# Redesigning a minibinder for a MarR family regulator

The target was a MarR family transcriptional regulator from Rhodobacterales.

Target sequence: MGEAATKSDRQQNQTRLWLNILRLHGLVFGDLNRQLLDETGLSLAKFDAMAQLARNPDGLSMGKLSGALKVTNGNVSGLVNRLIKDGMVVKAMSADDRRSFSAKLTDAGLTTFKQASEAHNRILAELLRAVSDQDMVEASAALRGILESMQTGASLD

Starting binder: ERERERERERAAADDDDDDAYAEEFYKTIDMAIQVLKAMYAESKSSKDGGNGITEREYEEALRDFERARRRLREYLRERRRRRR

Predicted complex (target, then binder):
């Protein structure tokens, strides 16, 4: 029992961690998306893509944008095409790789993103209003430690 | 050439839905519910209440996933309304 329970305990801890990440994300994502869309006309997916493009004013390829979004497993090109239709983004052939194109914000896109950032931050604060600052700091630090461990194999300290 | 362009146009039209991420996450929630159920079933068969997921923990997690799925469905409905 002890040896089997020890292995089962680690496996259960791994699953609990993953499920709790999904629970938290799920509780926030749907409400954040709905409210952001109501106030700004942007889905959270559009907002996140625009945030990445705002950080990269010269543009990002579809591969770099998909990688930066990290949570998108789907087709990023459809999202970009809708942003182009909205006047938020323009498409250009990548100077570095002619087999792909770059997306970058228009001036209107940057203005809309800045306004939407204010709304995004207020909505997120409301969703997390019952969470203490201490809990947020501790959770953030724990998650950062996990991410660092995954990147470096730091368990070999 | 024209067939490849028509296929790109179909793919782009299918991919113009800015809700593709939300739909993929909806599937992820369904999978997470299956994992949760399996974890709970294993805990019940072991009869070891100390290391397994409790019935209370299971019910709370299931409620959270169902709420998340409902909110995601509400978001997707609002998206469709705005497209009209």
């Amino acid at each position: 029992m002890g040896e089997a329970a020890t292995k089962s305990d680690r496996q259960q801890n791994q699953t609990r961690l993953w499920l709790n990440i999904l629970r938290l994300h799920g509780l926030v994502f749907g409400d954040l998306n709905r409210q952001l869309l109501d106030e700004t006309g942007l889905s959270l997916a559009k907002f996140d893509a625009m945030a990445q493009l705002a950080r990269n004013p010269d543009g990002l390829s579809m591969g770099k944008l998909s990688g930066a979004l990290k949570v998108t497993n789907g087709n990023v090109s459809g999202l970009v095409n809708r942003l182009i239709k909205d006047g938020m983004v323009v498409k250009a052939m990548s100077a570095d790789d002619r087999r792909s194109f770059s997306a970058k914000l228009t001036d209107a896109g940057l203005t809309t993103f800045k306004q939407a950032s204010e709304a995004h931050n207020r909505i997120l604060a409301e969703l997390l209003r019952a969470v203490s600052d201490q809990d947020m700091v501790e959770a953030s630090a724990a998650l950062r430690g996990i991410l660092e461990s995954m990147q470096t194999g730091a368990s070999l300290d | 050439e024209r067939e490849r362009e028509r296929e790109r146009e179909r793919a782009a039209a299918d991919d113009d839905d800015d809700d593709a991420y939300a739909e993929e996450f909806y599937k992820t929630i369904d999978m997470a519910i299956q994992v949760l159920k399996a974890m709970y079933a294993e805990s019940k068969s072991s009869k070891d209440g100390g290391n397994g997921i409790t019935e209370r923990e299971y019910e709370e997690a299931l409620r959270d996933f169902e709420r998340a799925r409902r909110r995601l469905r509400e978001y997707l409905r609002e998206r469709r309304r705005r497209r009209r």

Every structure and binding outcome here was predicted by computation rather than measured.

## Step 1: R71→K

With R71→K, the binder was predicted to grip the target about as tightly as the incumbent, the starting design. From the binder's third helix, lysine kept arginine's salt bridge to target D31 but lost its contact with target G30. Either positive side chain apparently served, and the incumbent stayed.

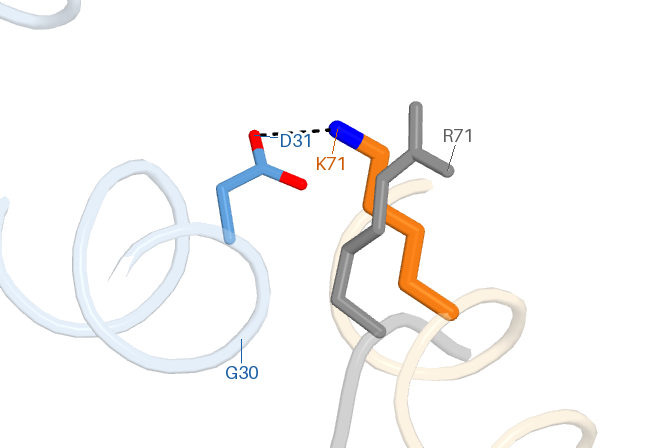
R71→K beside target G30 and D31, with the old side chain gray, the new one orange and target residues blue. Only one of the repeated predictions is pictured each time, with dashes for its possible hydrogen bonds; the text follows the consensus of the predictions, so the two can differ.

## Step 2: E74→S

Relative to the incumbent, E74→S seemed to leave modelled complex formation unaffected. This third-helix glutamate had only grazed target R34, and serine found no lasting contact, so there was probably little to lose. The change was dropped.

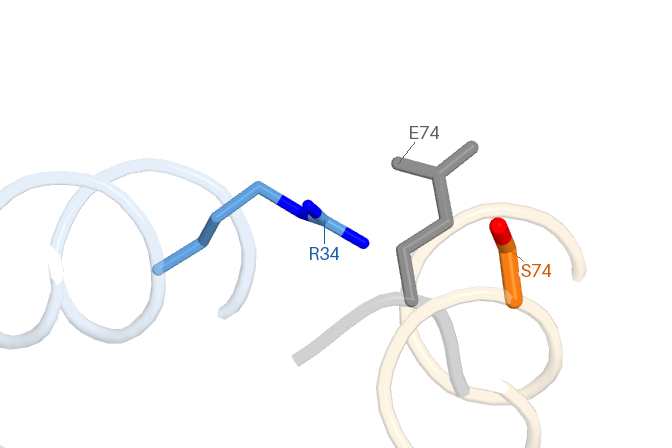
E74→S near target R34.

## Step 3: L36→Q + E57→I + A68→L + E74→K

The binder with L36→Q + E57→I + A68→L + E74→K was a much weaker predicted hit than the incumbent. Beforehand, binder L36 had rested against target L19, binder E57 had formed a salt bridge with target R16, and binder A68 had sat against target G26. Binder E74 had been peripheral.

The variant could not be placed reliably and was discarded. A lost hydrophobic contact, a broken charge pair and crowding were all plausible causes, but none was isolated.

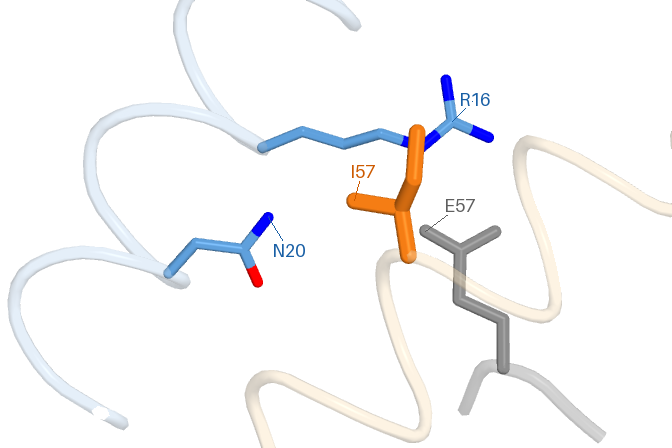
E57→I near target R16 and N20, with the variant laid onto the earlier design's pose.

## Step 4: F25→T + A32→Q + G52→F + R83→K

Set against the incumbent, the F25→T + A32→Q + G52→F + R83→K variant was expected to bind about the same. In the binder's second helix, T25 retained only target F29 from phenylalanine's contacts, while Q32 leaned on target L22, which alanine had merely brushed. In a binder loop, F52 touched target T15, and its backbone hydrogen bond moved from target R16 to Q12. Binder position 83 remained off the interface. Gains and losses may have cancelled, and nothing was kept.

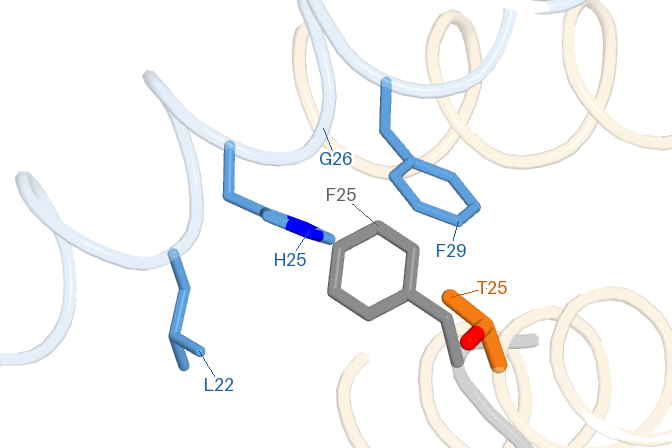
F25→T among target L22, H25, G26 and F29.

## Step 5: D15→V

Computed against the incumbent, D15→V came out flat for binding. Neither aspartate nor valine at this binder loop position held a steady contact with the target, which probably explained why removing the charge mattered so little. The incumbent stayed.

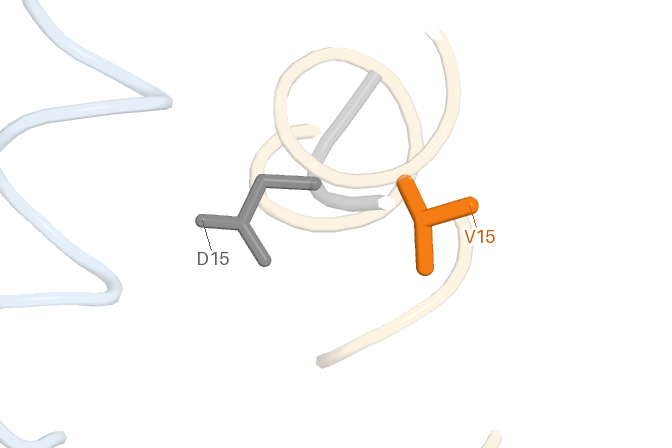
D15→V, with the old binder laid onto the new pose and no target residue close enough to draw.

## Step 6: F25→S

The F25→S variant's predicted affinity was higher than the incumbent's. Phenylalanine had lain across target H25, G26 and F29. Serine kept the F29 contact and formed a hydrogen bond with target H25. Nearby, binder Y21 gained contacts with target L44 and A45, and binder D17 reached target G78.

A small hydroxyl side chain may have let the helix settle while pairing with the histidine. Threonine had shown no such bond in step 4, although other changes accompanied it. This variant became the incumbent.

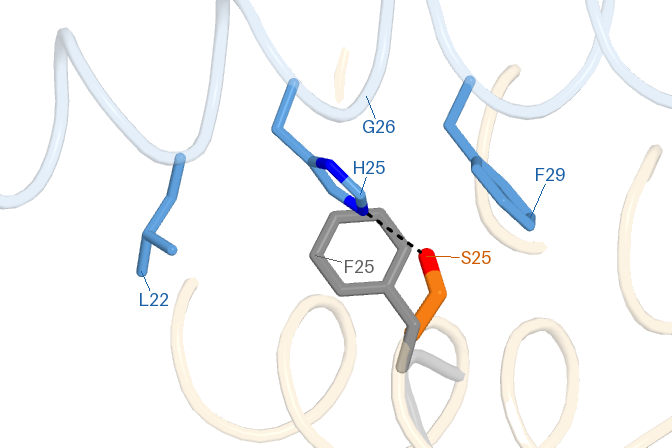
F25→S among target L22, H25, G26 and F29.

## Step 7: D17→N + L36→V + A61→Y + D64→K

Once D17→N + L36→V + A61→Y + D64→K was made, the binder was predicted to grip far more loosely than the incumbent. Binder D17 had touched target N75 and G78, binder L36 had met target L19, and binder A61 and D64 had both contacted target R23, the latter through a salt bridge.

No trustworthy bound arrangement emerged. Lysine could have repelled that arginine, and valine might have fallen short of target L19, but the effects could not be separated. The set was rejected.

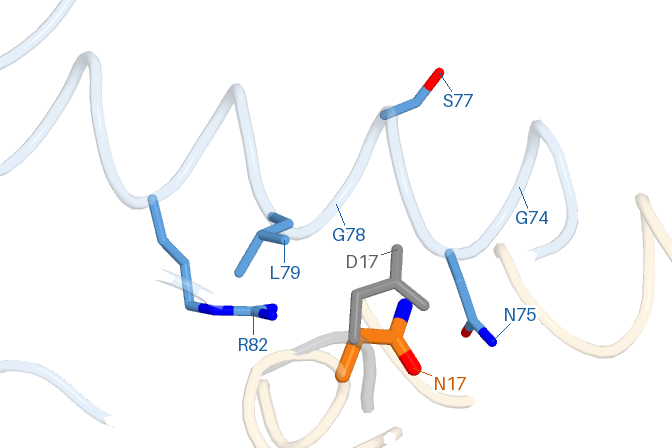
D17→N near target N75, G78, L79 and R82.

## Step 8: D17→Y

Compared with the incumbent, D17→Y seemed to disfavor complex formation in the model. Aspartate in this binder loop had touched target N75 and G78, whereas tyrosine spread across target A45, V71, N75 and L79. Meanwhile, binder Y21 lost target L44 and binder A32 lost target L22. The large ring may have won its contacts by unsettling the fit elsewhere, and it was not kept.

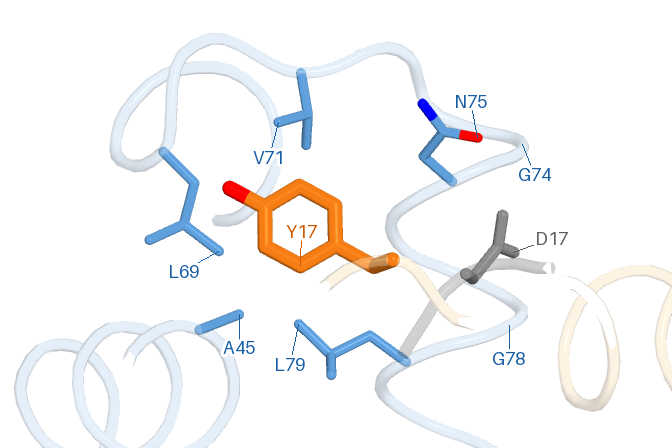
D17→Y among target A45, V71, N75, G78 and L79.

## Step 9: M39→F

The binder with M39→F was a stronger predicted hit than the incumbent. Methionine, in the second helix, had contacted target T15 and R16. Phenylalanine kept both and added target Q12 and L19. Its flat ring probably covered the leucine and the carbon portions of the polar side chains more fully. Although binder D17 and T28 lost contacts with target G78 and L22, respectively, this variant became the incumbent.

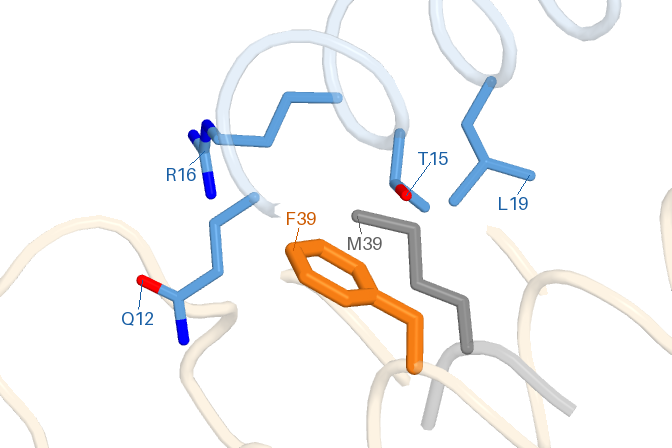
M39→F against target Q12, T15, R16 and L19.

## Step 10: L36→A

Next to the incumbent, the L36→A variant was expected to bind much more weakly. Leucine had reached from the second helix to target L19, while alanine made no stable contact. The loss spread: binder V35 also let go of L19, and binder F39 lost target Q12 and R16. The leucine thus appeared to anchor a whole hydrophobic cluster, and it was retained.

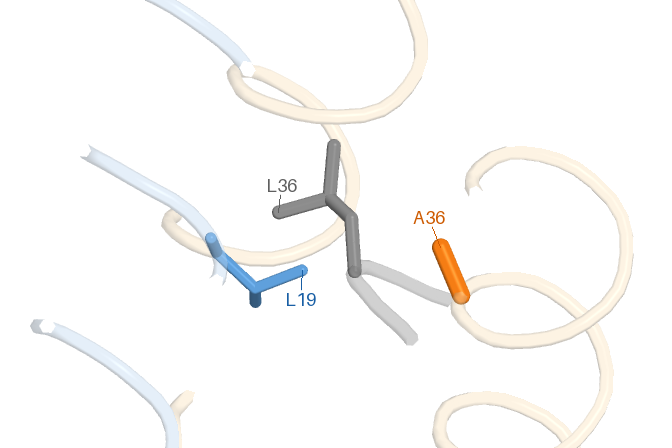
L36→A opposite target L19.

## Step 11: G52→A

For G52→A, the computed binding outcome was level with the incumbent. This binder loop residue kept its backbone hydrogen bond to target R16 and added another to target Q12. Because it worked through its backbone, an extra methyl group probably mattered little. Glycine stayed.

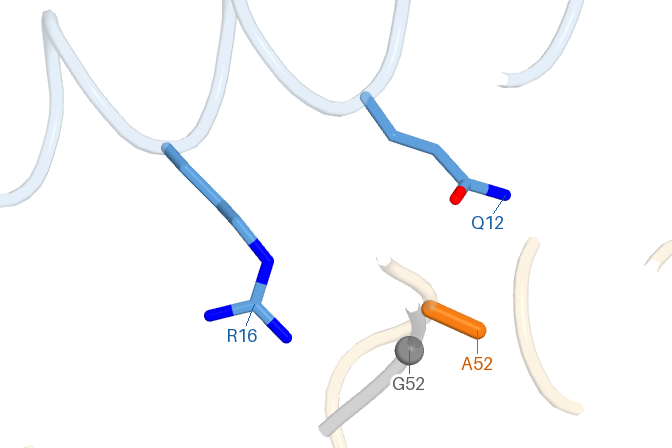
G52→A beside target Q12 and R16.

## Step 12: E1→V + D15→E + D17→P + E60→P

The modelled affinity of the E1→V + D15→E + D17→P + E60→P variant was higher than the incumbent's. Binder P17 touched target G78 as well as L79, aspartate's partner in the incumbent. Binder position 15 gave up a salt bridge that it had by then formed with target R82, and binder D16 took it over. Binder position 1 remained out of contact, and position 60, in the third helix, still only skimmed target R23.

Proline at 17 may have stiffened the loop in a useful shape, but no single change could be credited. All four passed into the new incumbent.

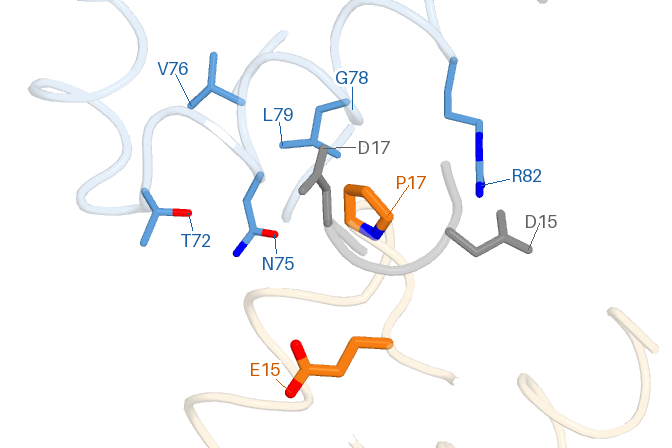
D17→P and D15→E near target N75, G78, L79 and R82.

## Step 13: A61→W

With A61→W in place, the binder was predicted to hold the target about as tightly as the incumbent. Alanine in the third helix had touched target R23, and tryptophan extended this to target L19 and N20. However, binder N51 lost a backbone hydrogen bond to target R16, perhaps offsetting the gain. The change was dropped, though its tolerance suggested that bulk here had not alone caused the decline in step 7.

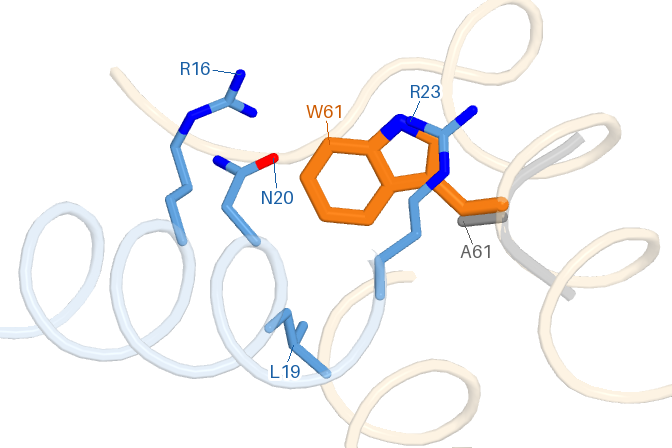
A61→W among target R16, L19, N20 and R23.

## Step 14: L72→Y

Relative to the incumbent, L72→Y seemed to strongly disfavor predicted complex formation. Tyrosine kept this third-helix position's contact with target F29 and added target G30. On the binder's second helix, though, A22 lost target F29, S25 lost its hydrogen bond to target H25, and I29 slipped off that same histidine. The longer side chain may have wedged the neighboring helix away from the target. Leucine stayed.

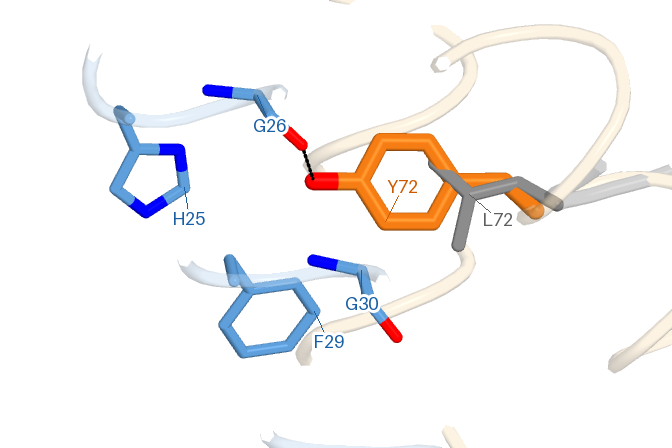
L72→Y beside target H25, G26, F29 and G30.

## Step 15: D16→A + Q34→M + G52→A + F65→L

The binder carrying D16→A + Q34→M + G52→A + F65→L was a far weaker computed hit than the incumbent. Binder F65 had spanned target L19, L22 and R23 from the third helix, whereas leucine reached only R23. Alanine at binder position 16 removed a salt bridge to target R82. Binder position 34 made no steady contact either way, and position 52 kept its backbone bonds.

Since G52→A alone had been neutral earlier, the lost ring and lost charge were the likeliest causes, in unknown proportion. The incumbent stayed.

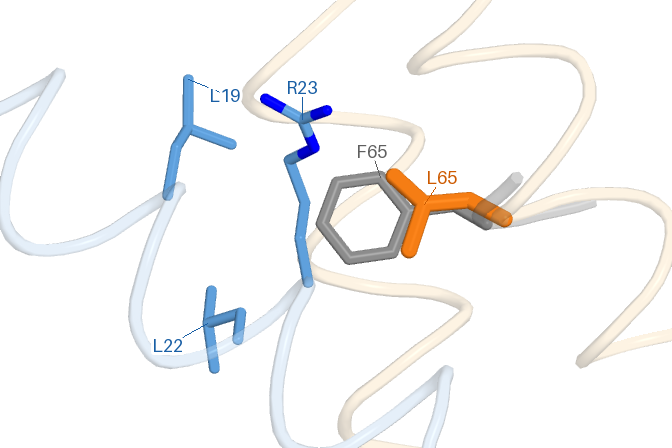
F65→L opposite target L19, L22 and R23.

## The resulting design

The best design came from step 12 and carried E1→V + D15→E + D17→P + F25→S + M39→F + E60→P. It was predicted to bind far better than the starting design, with a confidently modelled interface.

Final binder: VRERERERERAAADEDPDDAYAEESYKTIDMAIQVLKAFYAESKSSKDGGNGITEREYEPALRDFERARRRLREYLRERRRRRR

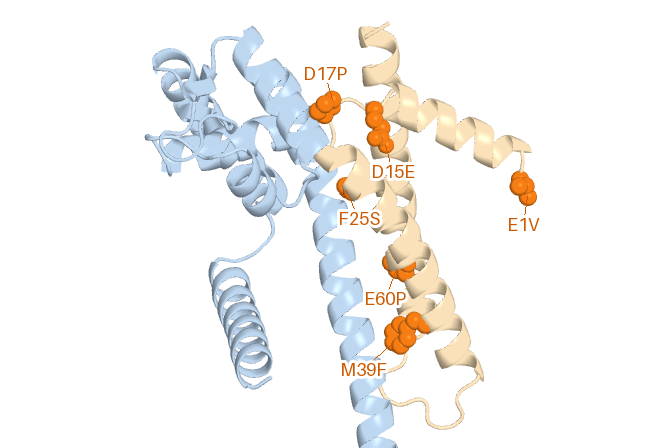
The whole final complex, with the target pale blue, the binder pale orange and side chains that differ from the start as orange spheres.

## What this target wants from a binder

The predictions favored hydrophobic cover around target L19 and L22: a full-length leucine at binder position 36, an aromatic ring at 39 and probably another at 65. Around target H25 and F29 they favored more compact side chains, with a hydrogen-bonding serine at binder position 25 and leucine at 72. Beside these, binder Y21 linked target F29 to the patch around target L44 and D48.

Complementary charges bordered this core. Binder D16 and D18 paired with target R82, binder E57 with target R16, binder D64 with target R23, and binder R71 with target D31, though most of these pairs were never tested individually. The favored loop had proline at binder position 17, facing target G78 and L79.

The predictions argued against shortening binder L36, placing tyrosine at binder positions 17 or 72 and, less certainly, removing the acids that faced target arginines. Extra contacts from a larger side chain were no guarantee of better predicted binding, especially when neighboring residues lost their hold.